A binder at this site has to cover exposed hydrophobic side chains while accommodating the charged and polar groups that lie among them. The target is a TonB C-terminal domain-containing protein, and the site is made mostly of strands, with parts of loops and helices. The binder is a nanobody, numbered sequentially along its chain, as is the target. All structures and effects on binding described here are computed estimates that no experiment has tested.

Target sequence: MKNFTIIASLFLLVGCTIGHKQTTPVQVTDTKITSEAEKYKKQYQKKIYKIWDIPKSSTGMSASVKVFLTDSGEIEQIIFLDKEEQKFKTSIEKAIWRASPFVLPSNPESRKQARKFNMKFQAK

Starting nanobody: QLQLVESGGGLVQAGGSLRLSCTASGSTGSMGWFRQGPGKEREFVAVILSSDGSTYYVDSVKGRFTISRDNAKNTLYLQMNSLKSEDTAVYYCAAAAPGKSYFAYWGKGTRVTVSS

Predicted complex (target, then binder):
């Protein structure tokens, strides 16, 4: 009777490779993925800001923008979260398009995160 | 010329639900919902991307609203749950042409009123 219980515990151990989760440790993987994706997004933001031609008439304006990339790093969508003056908006769209395409991470989960990034544009 | 027609707006009590529909007269790229509340500027609500169907929401509706799309019917939906008085607005459907990122097409809007 006691040996039957012990045998059941041993079969749990024997099933480890088949019954084990096939996934890696989630917490470590998620942190590494997020850090890699943020590194790429910072590079995208720097590239865009460097080439942004700020209209002189736009002093004091700001815009919050969400950018979506395809799997090849091409622009798929640019979402302006607030209404913007047209010349200011156009200058931002031109900067984002001229900075494209963007190099994406090779890791599939990092790519997924890096394909979507926020920017705030502020004309001083 | 591509046309977008919204429907499903109406009067609903706070905590209630509505489903908005938007039927497109032809093929589109990405589609989204925008809204304009009383005395406010038009604001972004949600988008669904044509490339992979991924979605994005403004923070104030995340977890309450669900954008979805039926390609066979050329119809975009917005399921709105746990409605609040701040959700009172005219809701506009928007679409890009296929292969374009710019929202060139807009519906006339459908009114949603959330009573307390």
């Amino acid at each position: 009777m006691k040996n039957f219980t012990i045998i059941a515990s041993l079969f749990l151990l024997v099933g480890c490779t088949i019954g084990h989760k096939q996934t890696t440790p989630v917490q470590v993987t998620d942190t590494k993925i997020t850090s890699e994706a943020e590194k790429y997004k910072k590079q995208y933001q720097k590239k865009i800001y460097k080439i942004w031609d700020i209209p002189k008439s736009s002093t004091g304006m700001s815009a919050s923008v969400k950018v979506f990339l395809t799997d090849s790093g091409e622009i798929e969508q640019i979402i302006f979260l607030d209404k913007e003056e047209q010349k200011f908006k156009t200058s931002i769209e031109k900067a984002i398009w001229r900075a494209s395409p963007f190099v994406l991470p090779s890791n599939p989960e990092s790519r997924k995160q890096a394909r979507k990034f926020n920017m705030k544009f502020q004309a001083k | 010329q591509l046309q977008l027609v919204e429907s499903g707006g109406g009067l609903v009590q706070a905590g209630g639900s509505l489903r908005l529909s938007c039927t497109a007269s032809g093929s589109t790229g990405s589609m989204g919902w925008f809204r304009q509340g009383p005395g406010k500027e038009r604001e972004f609500v949600a988008v669904i991307l044509s490339s992979d169907g991924s979605t994005y929401y403004v923070d104030s509706v995340k977890g309450r609203f669900t954008i979805s799309r039926d390609n066979a019917k050329n119809t975009l939906y917005l399921q709105m749950n746990s409605l609040k008085s701040e959700d009172t607005a005219v809701y506009y459907c928007a679409a890009a042409a296929p292969g374009k990122s710019y929202f060139a097409y807009w519906g006339k809007g459908t009114r949603v009123t959330v009573s307390s």

What does Y56D do to the starting design? Binder Y56, just past CDR2, rests against target K66, F68 and L81. The replacement is predicted to boost binding greatly, and this mutant becomes the parent sequence, the best design so far and the basis for further changes. D56 still touches K66 and F68 and forms salt bridges with target K66 and K116. Binder F44 gains contact with K66 and a backbone hydrogen bond with L81, although binder E43 comes near the like-charged target D82. A carboxylate probably suits a spot flanked by lysines better than a ring does.

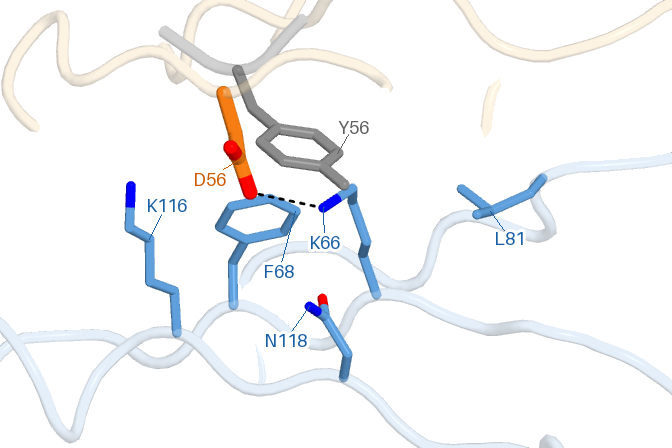
Y56D, with the old side chain in gray, the new one in orange, and target residues including K66, F68, L81 and K116 in blue. Dashes in these pictures mark polar contacts in a single prediction; some don't hold up in repeat predictions, and the text doesn't count them.

How does D56Y/K100Q fare? Binder D56 pairs with both target lysines, while K100, in CDR3, only grazes target E76 and Q77. The mutant scores far below the parent sequence. Y56 touches target F68 and K116 without salt bridges, binder F44 loses its new contacts, and Q100 hardly reaches E76. The contacts point toward position 56, though this pair cannot separate the two effects.

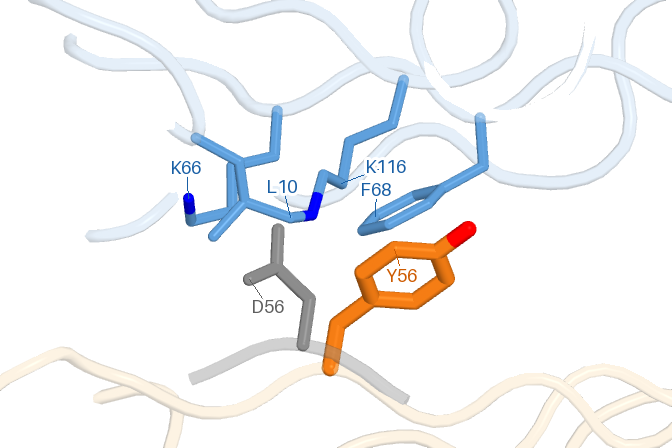
D56Y beside target K66, F68 and K116.

What happens with S101L? Binder S101, in CDR3, makes backbone hydrogen bonds with target Q77 and I78. By the model, the mutant is much less likely to bind. Leucine reaches target I75, E76 and W97 and keeps the bond to Q77, but the main-chain bond with I78 disappears. The added packing may not repay a poorer backbone fit against this strand.

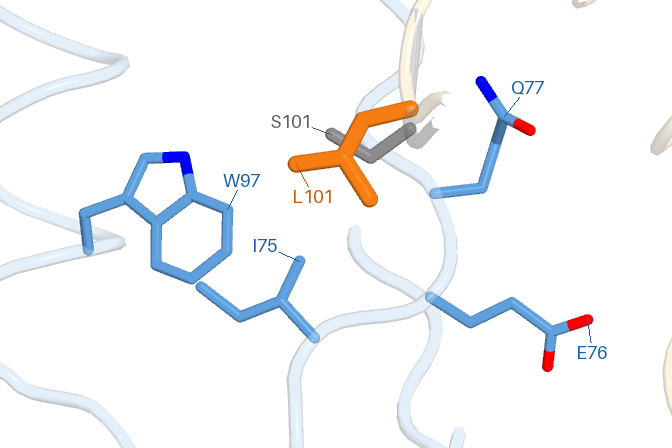
S101L with target I75, E76, Q77 and W97.

What is the effect of V47F? Binder V47, just before CDR2, sits against the hydrophobic target residues F68 and I79. The replacement is predicted to diminish binding sharply. The mutant cannot be placed reliably on the target, so its contacts are unknown. A phenyl ring may simply be too large for the space that valine fills.

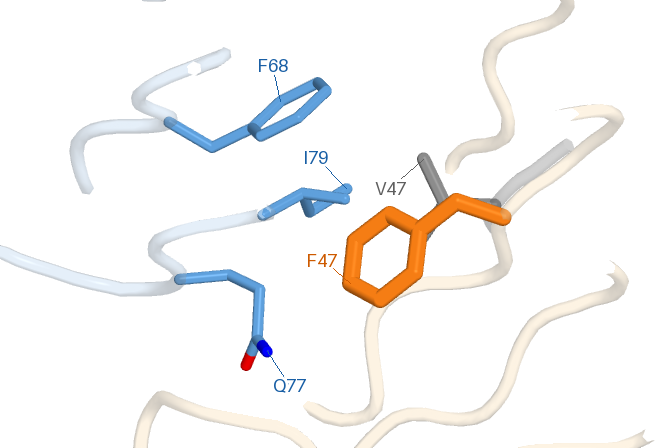
V47F near target F68, Q77 and I79.

How does S101W compare? The binder serine holds target Q77 and I78 through backbone hydrogen bonds. This mutant is superior by the score and becomes the parent sequence. W101 keeps both bonds and lies against target I75, I78 and E93, although binder D56 loses its salt bridge with target K116. Unlike leucine, tryptophan appears to cover more surface without disturbing the backbone pairing.

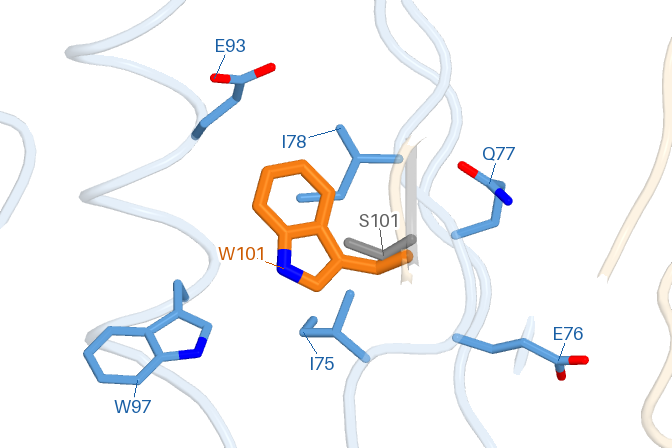
S101W among target I75, Q77, I78, E93 and W97.

What comes of Y102R? Binder Y102 makes only glancing contact with target Q77. The mutant scores about level with the parent sequence, which is retained. R102 forms a salt bridge with E93 on a target helix, but binder W101 loses its main-chain bond with target I78. The gain and the loss may cancel.

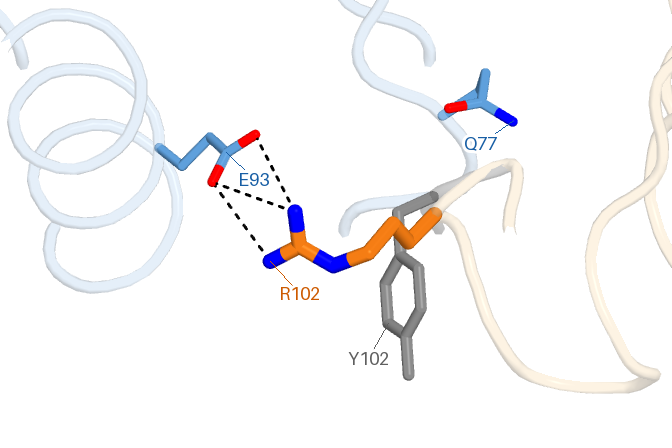
Y102R with target Q77 and E93.

What about D56T/F103V? Binder D56 touches target F68 and pairs with K66, while binder F103 lies against target Q77 and I79. By the score, the mutant is far inferior, and the model finds no dependable arrangement for the complex. Removing a charge and shrinking a hydrophobic side chain could both be costly, but neither can be singled out.

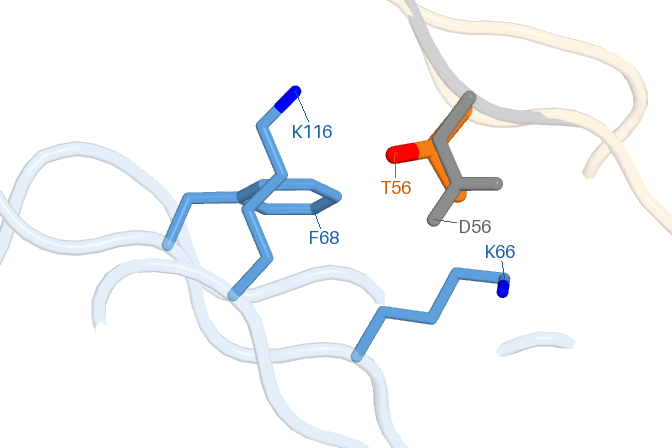
D56T, laid onto the earlier design's pose, with target K66, F68 and K116.

What does W101Y change? Binder W101 covers target I75, I78 and E93 and has backbone hydrogen bonds with Q77 and I78. Predicted binding stays about the same, so tryptophan remains. Tyrosine preserves these interactions and also rests against target Q77 and W97. Either aromatic ring seems able to combine packing with the backbone fit.

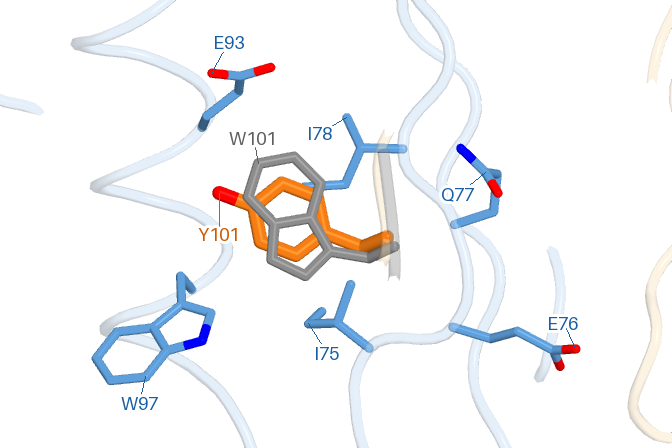
W101Y among target I75, Q77, I78, E93 and W97.

How does S54D fare? Binder S54, in CDR2, has no consistent contact with the target. By the model, the mutant is about as likely to bind as the parent sequence, which stays unchanged. D54 does form a salt bridge with target K116. Such a pair may earn little more than it costs to draw the two charges partly out of water.

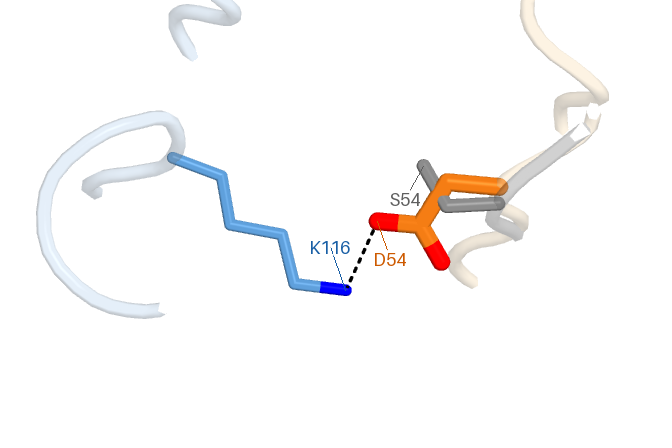
S54D beside target K116.

What follows from K100L? Binder K100 just brushes target E76 and Q77. The mutant scores roughly even with the parent sequence and is not kept. Leucine is equally marginal to those residues, which suggests that this side chain contributes little to the interface.

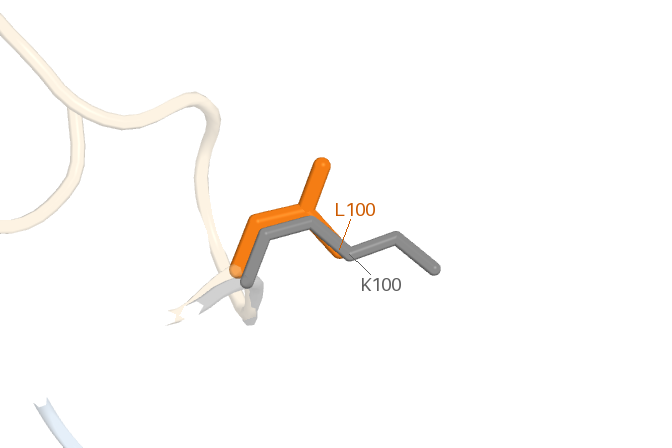
K100L, with no target residue close enough to be drawn.

What does S50T/A96V do? Binder S50, in CDR2, makes a backbone hydrogen bond to target E76, and A96, in CDR3, scarcely meets target Q77. Together the replacements are predicted to diminish binding greatly. T50 loses the bond and only grazes E76, while V96 gains nothing at Q77. Both new side chains branch close to the backbone and might distort their loops, but their separate effects are unknown.

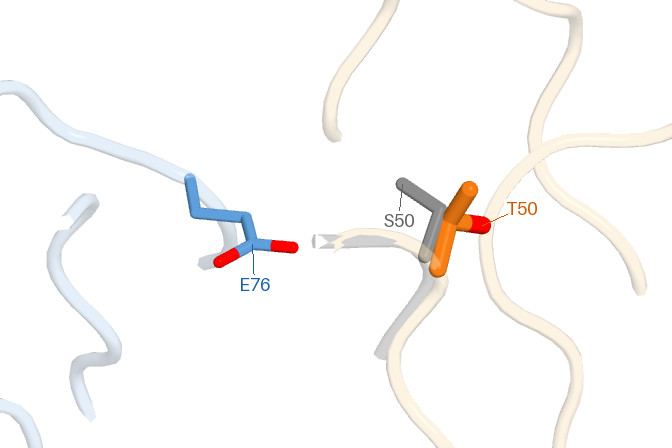
S50T beside target E76.

Where does Y102F stand? Binder Y102 sits at the fringe of target Q77. It is a near tie by the score, and tyrosine stays. Phenylalanine makes the same faint contact, so the hydroxyl group probably does little here.

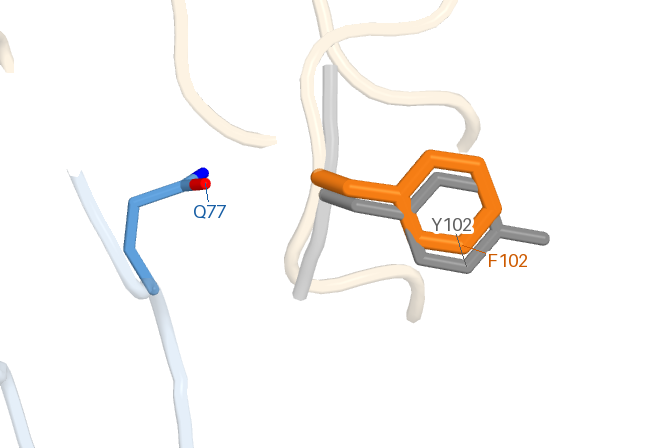
Y102F near target Q77.

What happens when D56Y/Y102R is made? Binder D56 contacts target F68 and forms a salt bridge with K66, while Y102 skims target Q77. Binding is predicted to be essentially unchanged, and the parent sequence is kept. Y56 lies against target K66, F68 and L81 without the salt bridge, and binder F44 loses its K66 contact and its backbone bond with L81. However, R102 pairs with target E93, binder S30 hydrogen-bonds to Q77, binder W101 reaches target E76, and binder E43 moves away from target D82. These changes may offset the loss of the aspartate.

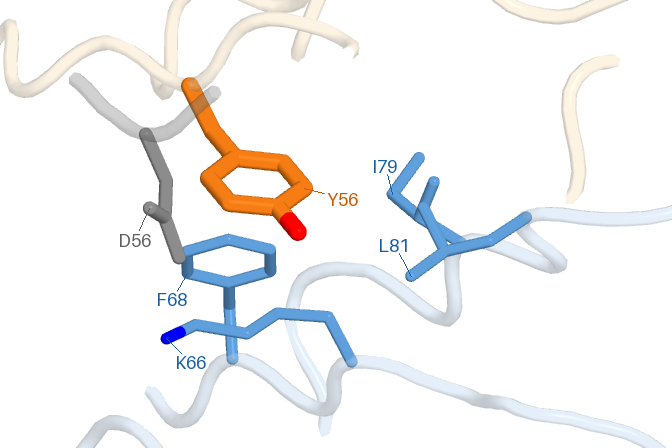
D56Y with target K66, F68, I79 and L81.

What is the effect of L49K? Binder L49, in CDR2, nestles against target F68 and E76. The mutant falls far below the parent sequence in score. Lysine touches the same residues and forms no salt bridge with E76, so the contacts alone do not explain the drop. A plausible cause is the cost of burying an unpaired charge beside F68.

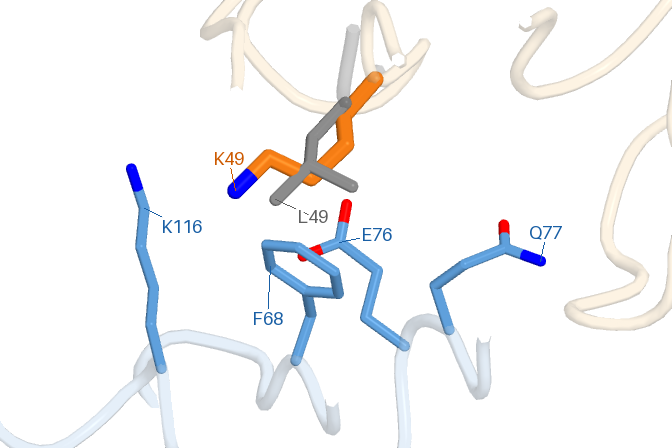
L49K with target F68, E76, Q77 and K116.

How does S30N/S54D compare? Binder S30, in CDR1, lightly brushes target E76 and Q77, and S54 has no steady partner. The pair is predicted to boost binding, and both replacements enter the parent sequence. N30 hydrogen-bonds to Q77 and to the backbone of E76, while D54 pairs with target K116. Because S54D alone made little difference in the same background, the gain probably depends on the longer reach of the asparagine amide, perhaps with help from D54.

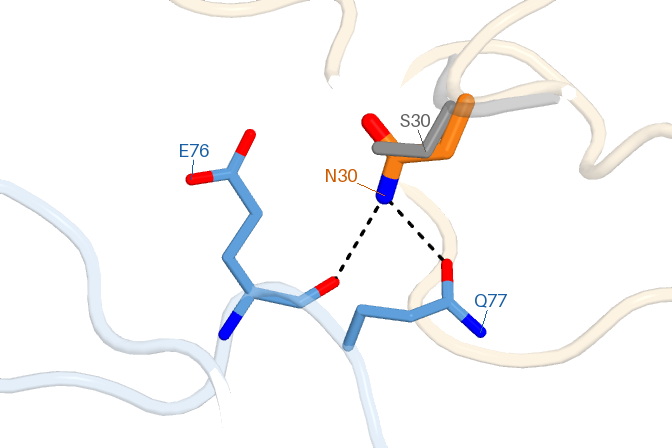
S30N beside target E76 and Q77.

What comes of D56Y/P98S? Binder D56 still touches target F68 and pairs with K66, whereas P98, in CDR3, has no lasting target contact. The mutant is inferior by the score. Y56 rests on target K66, F68 and L81, but the salt bridge goes, along with binder F44's contact with K66 and backbone bond with L81. S98 finds no partner either, though an effect on loop shape cannot be excluded.

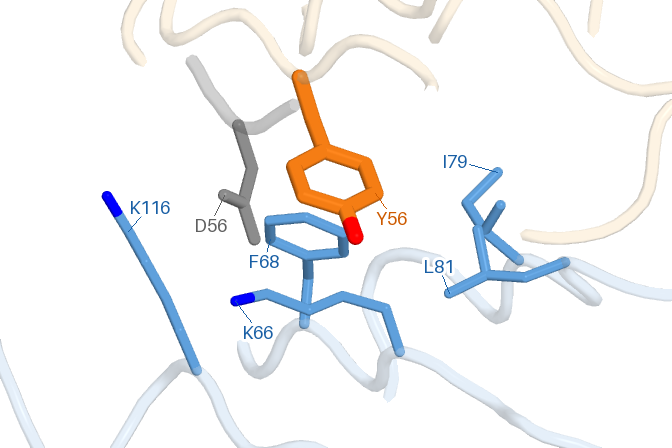
D56Y near target K66, F68, I79, L81 and K116.

What does W101L do? Binder W101 now covers target I75, I78, E93 and W97, with backbone hydrogen bonds to Q77 and I78. The model rates this mutant less likely to bind. Leucine touches target I75, E76 and W97 and again lacks the bond with I78, while binder N30 loses its bond to Q77. This supports the inference that the position depends on shape and backbone fit as well as hydrophobicity.

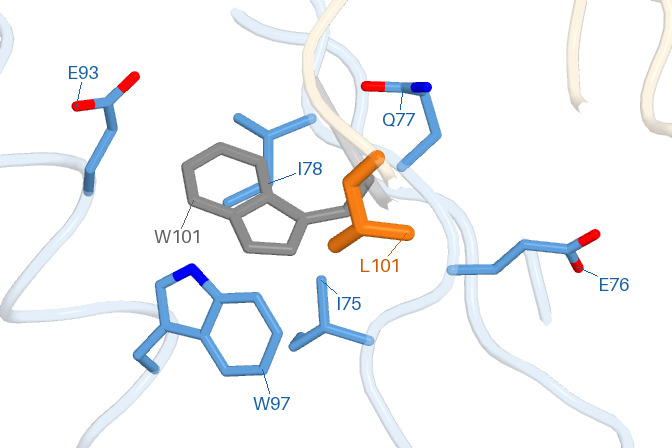
W101L among target I75, E76, Q77, I78, E93 and W97.

How does D56Y fare alone? Binder D56 lies against target K66 and F68 and forms a salt bridge with the lysine. The mutant scores below the parent sequence. Y56 touches both residues and target L81, binder E41 gains a salt bridge with target K83, and binder L49 reaches target Q77. These gains apparently fail to repay the lost K66 salt bridge and binder F44's lost contact with K66 and backbone bond with L81.

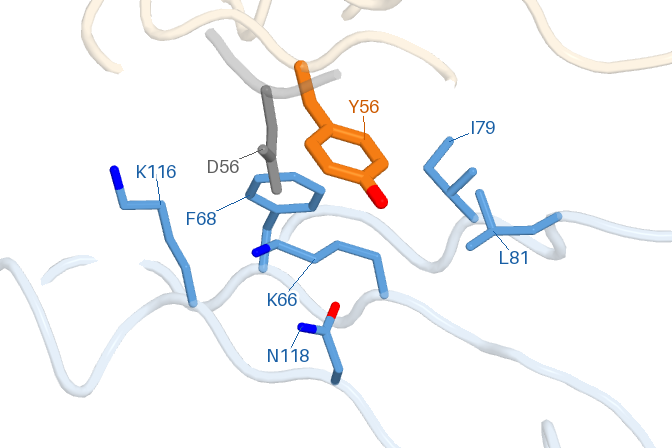
D56Y with target K66, F68, I79, L81, K116 and N118.

Which design comes out best overall? It carries S30N/S54D/Y56D/S101W, scores far above the starting nanobody, and has a confidently modelled interface.

Final sequence: QLQLVESGGGLVQAGGSLRLSCTASGSTGNMGWFRQGPGKEREFVAVILSSDGDTDYVDSVKGRFTISRDNAKNTLYLQMNSLKSEDTAVYYCAAAAPGKWYFAYWGKGTRVTVSS

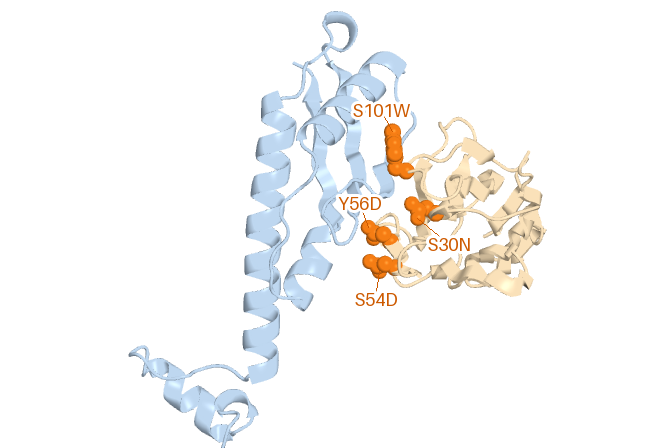
The whole final complex, with the target in pale blue, the binder in pale orange, and side chains that differ from the start as orange spheres.

What does this target want from a binder? The predictions favor a hydrophobic center, with binder F44, V47, L49 and F103 covering target F68, I79 and L81. Around it they favor hydrogen bonds to the target strand from E76 to I78, made by binder N30, the CDR2 serines and position 101. That position does best with an aromatic side chain, tryptophan or tyrosine, which adds packing while keeping the main-chain bond with I78. Binder R42 and F44 add backbone bonds with target K83 and L81.

Acidic side chains are favored opposite the target's basic residues, most clearly binder D56 against K66. Binder D52 and D54 also pair with target R115 and K116, though an extra salt bridge does not by itself ensure a predicted gain. Binder positions 100 and 102 tolerate the single replacements tried. The predictions argue against a bulky ring at 47, lysine at 49, leucine at 101 and an uncompensated return to tyrosine at 56, as well as the pairs S50T/A96V and D56T/F103V.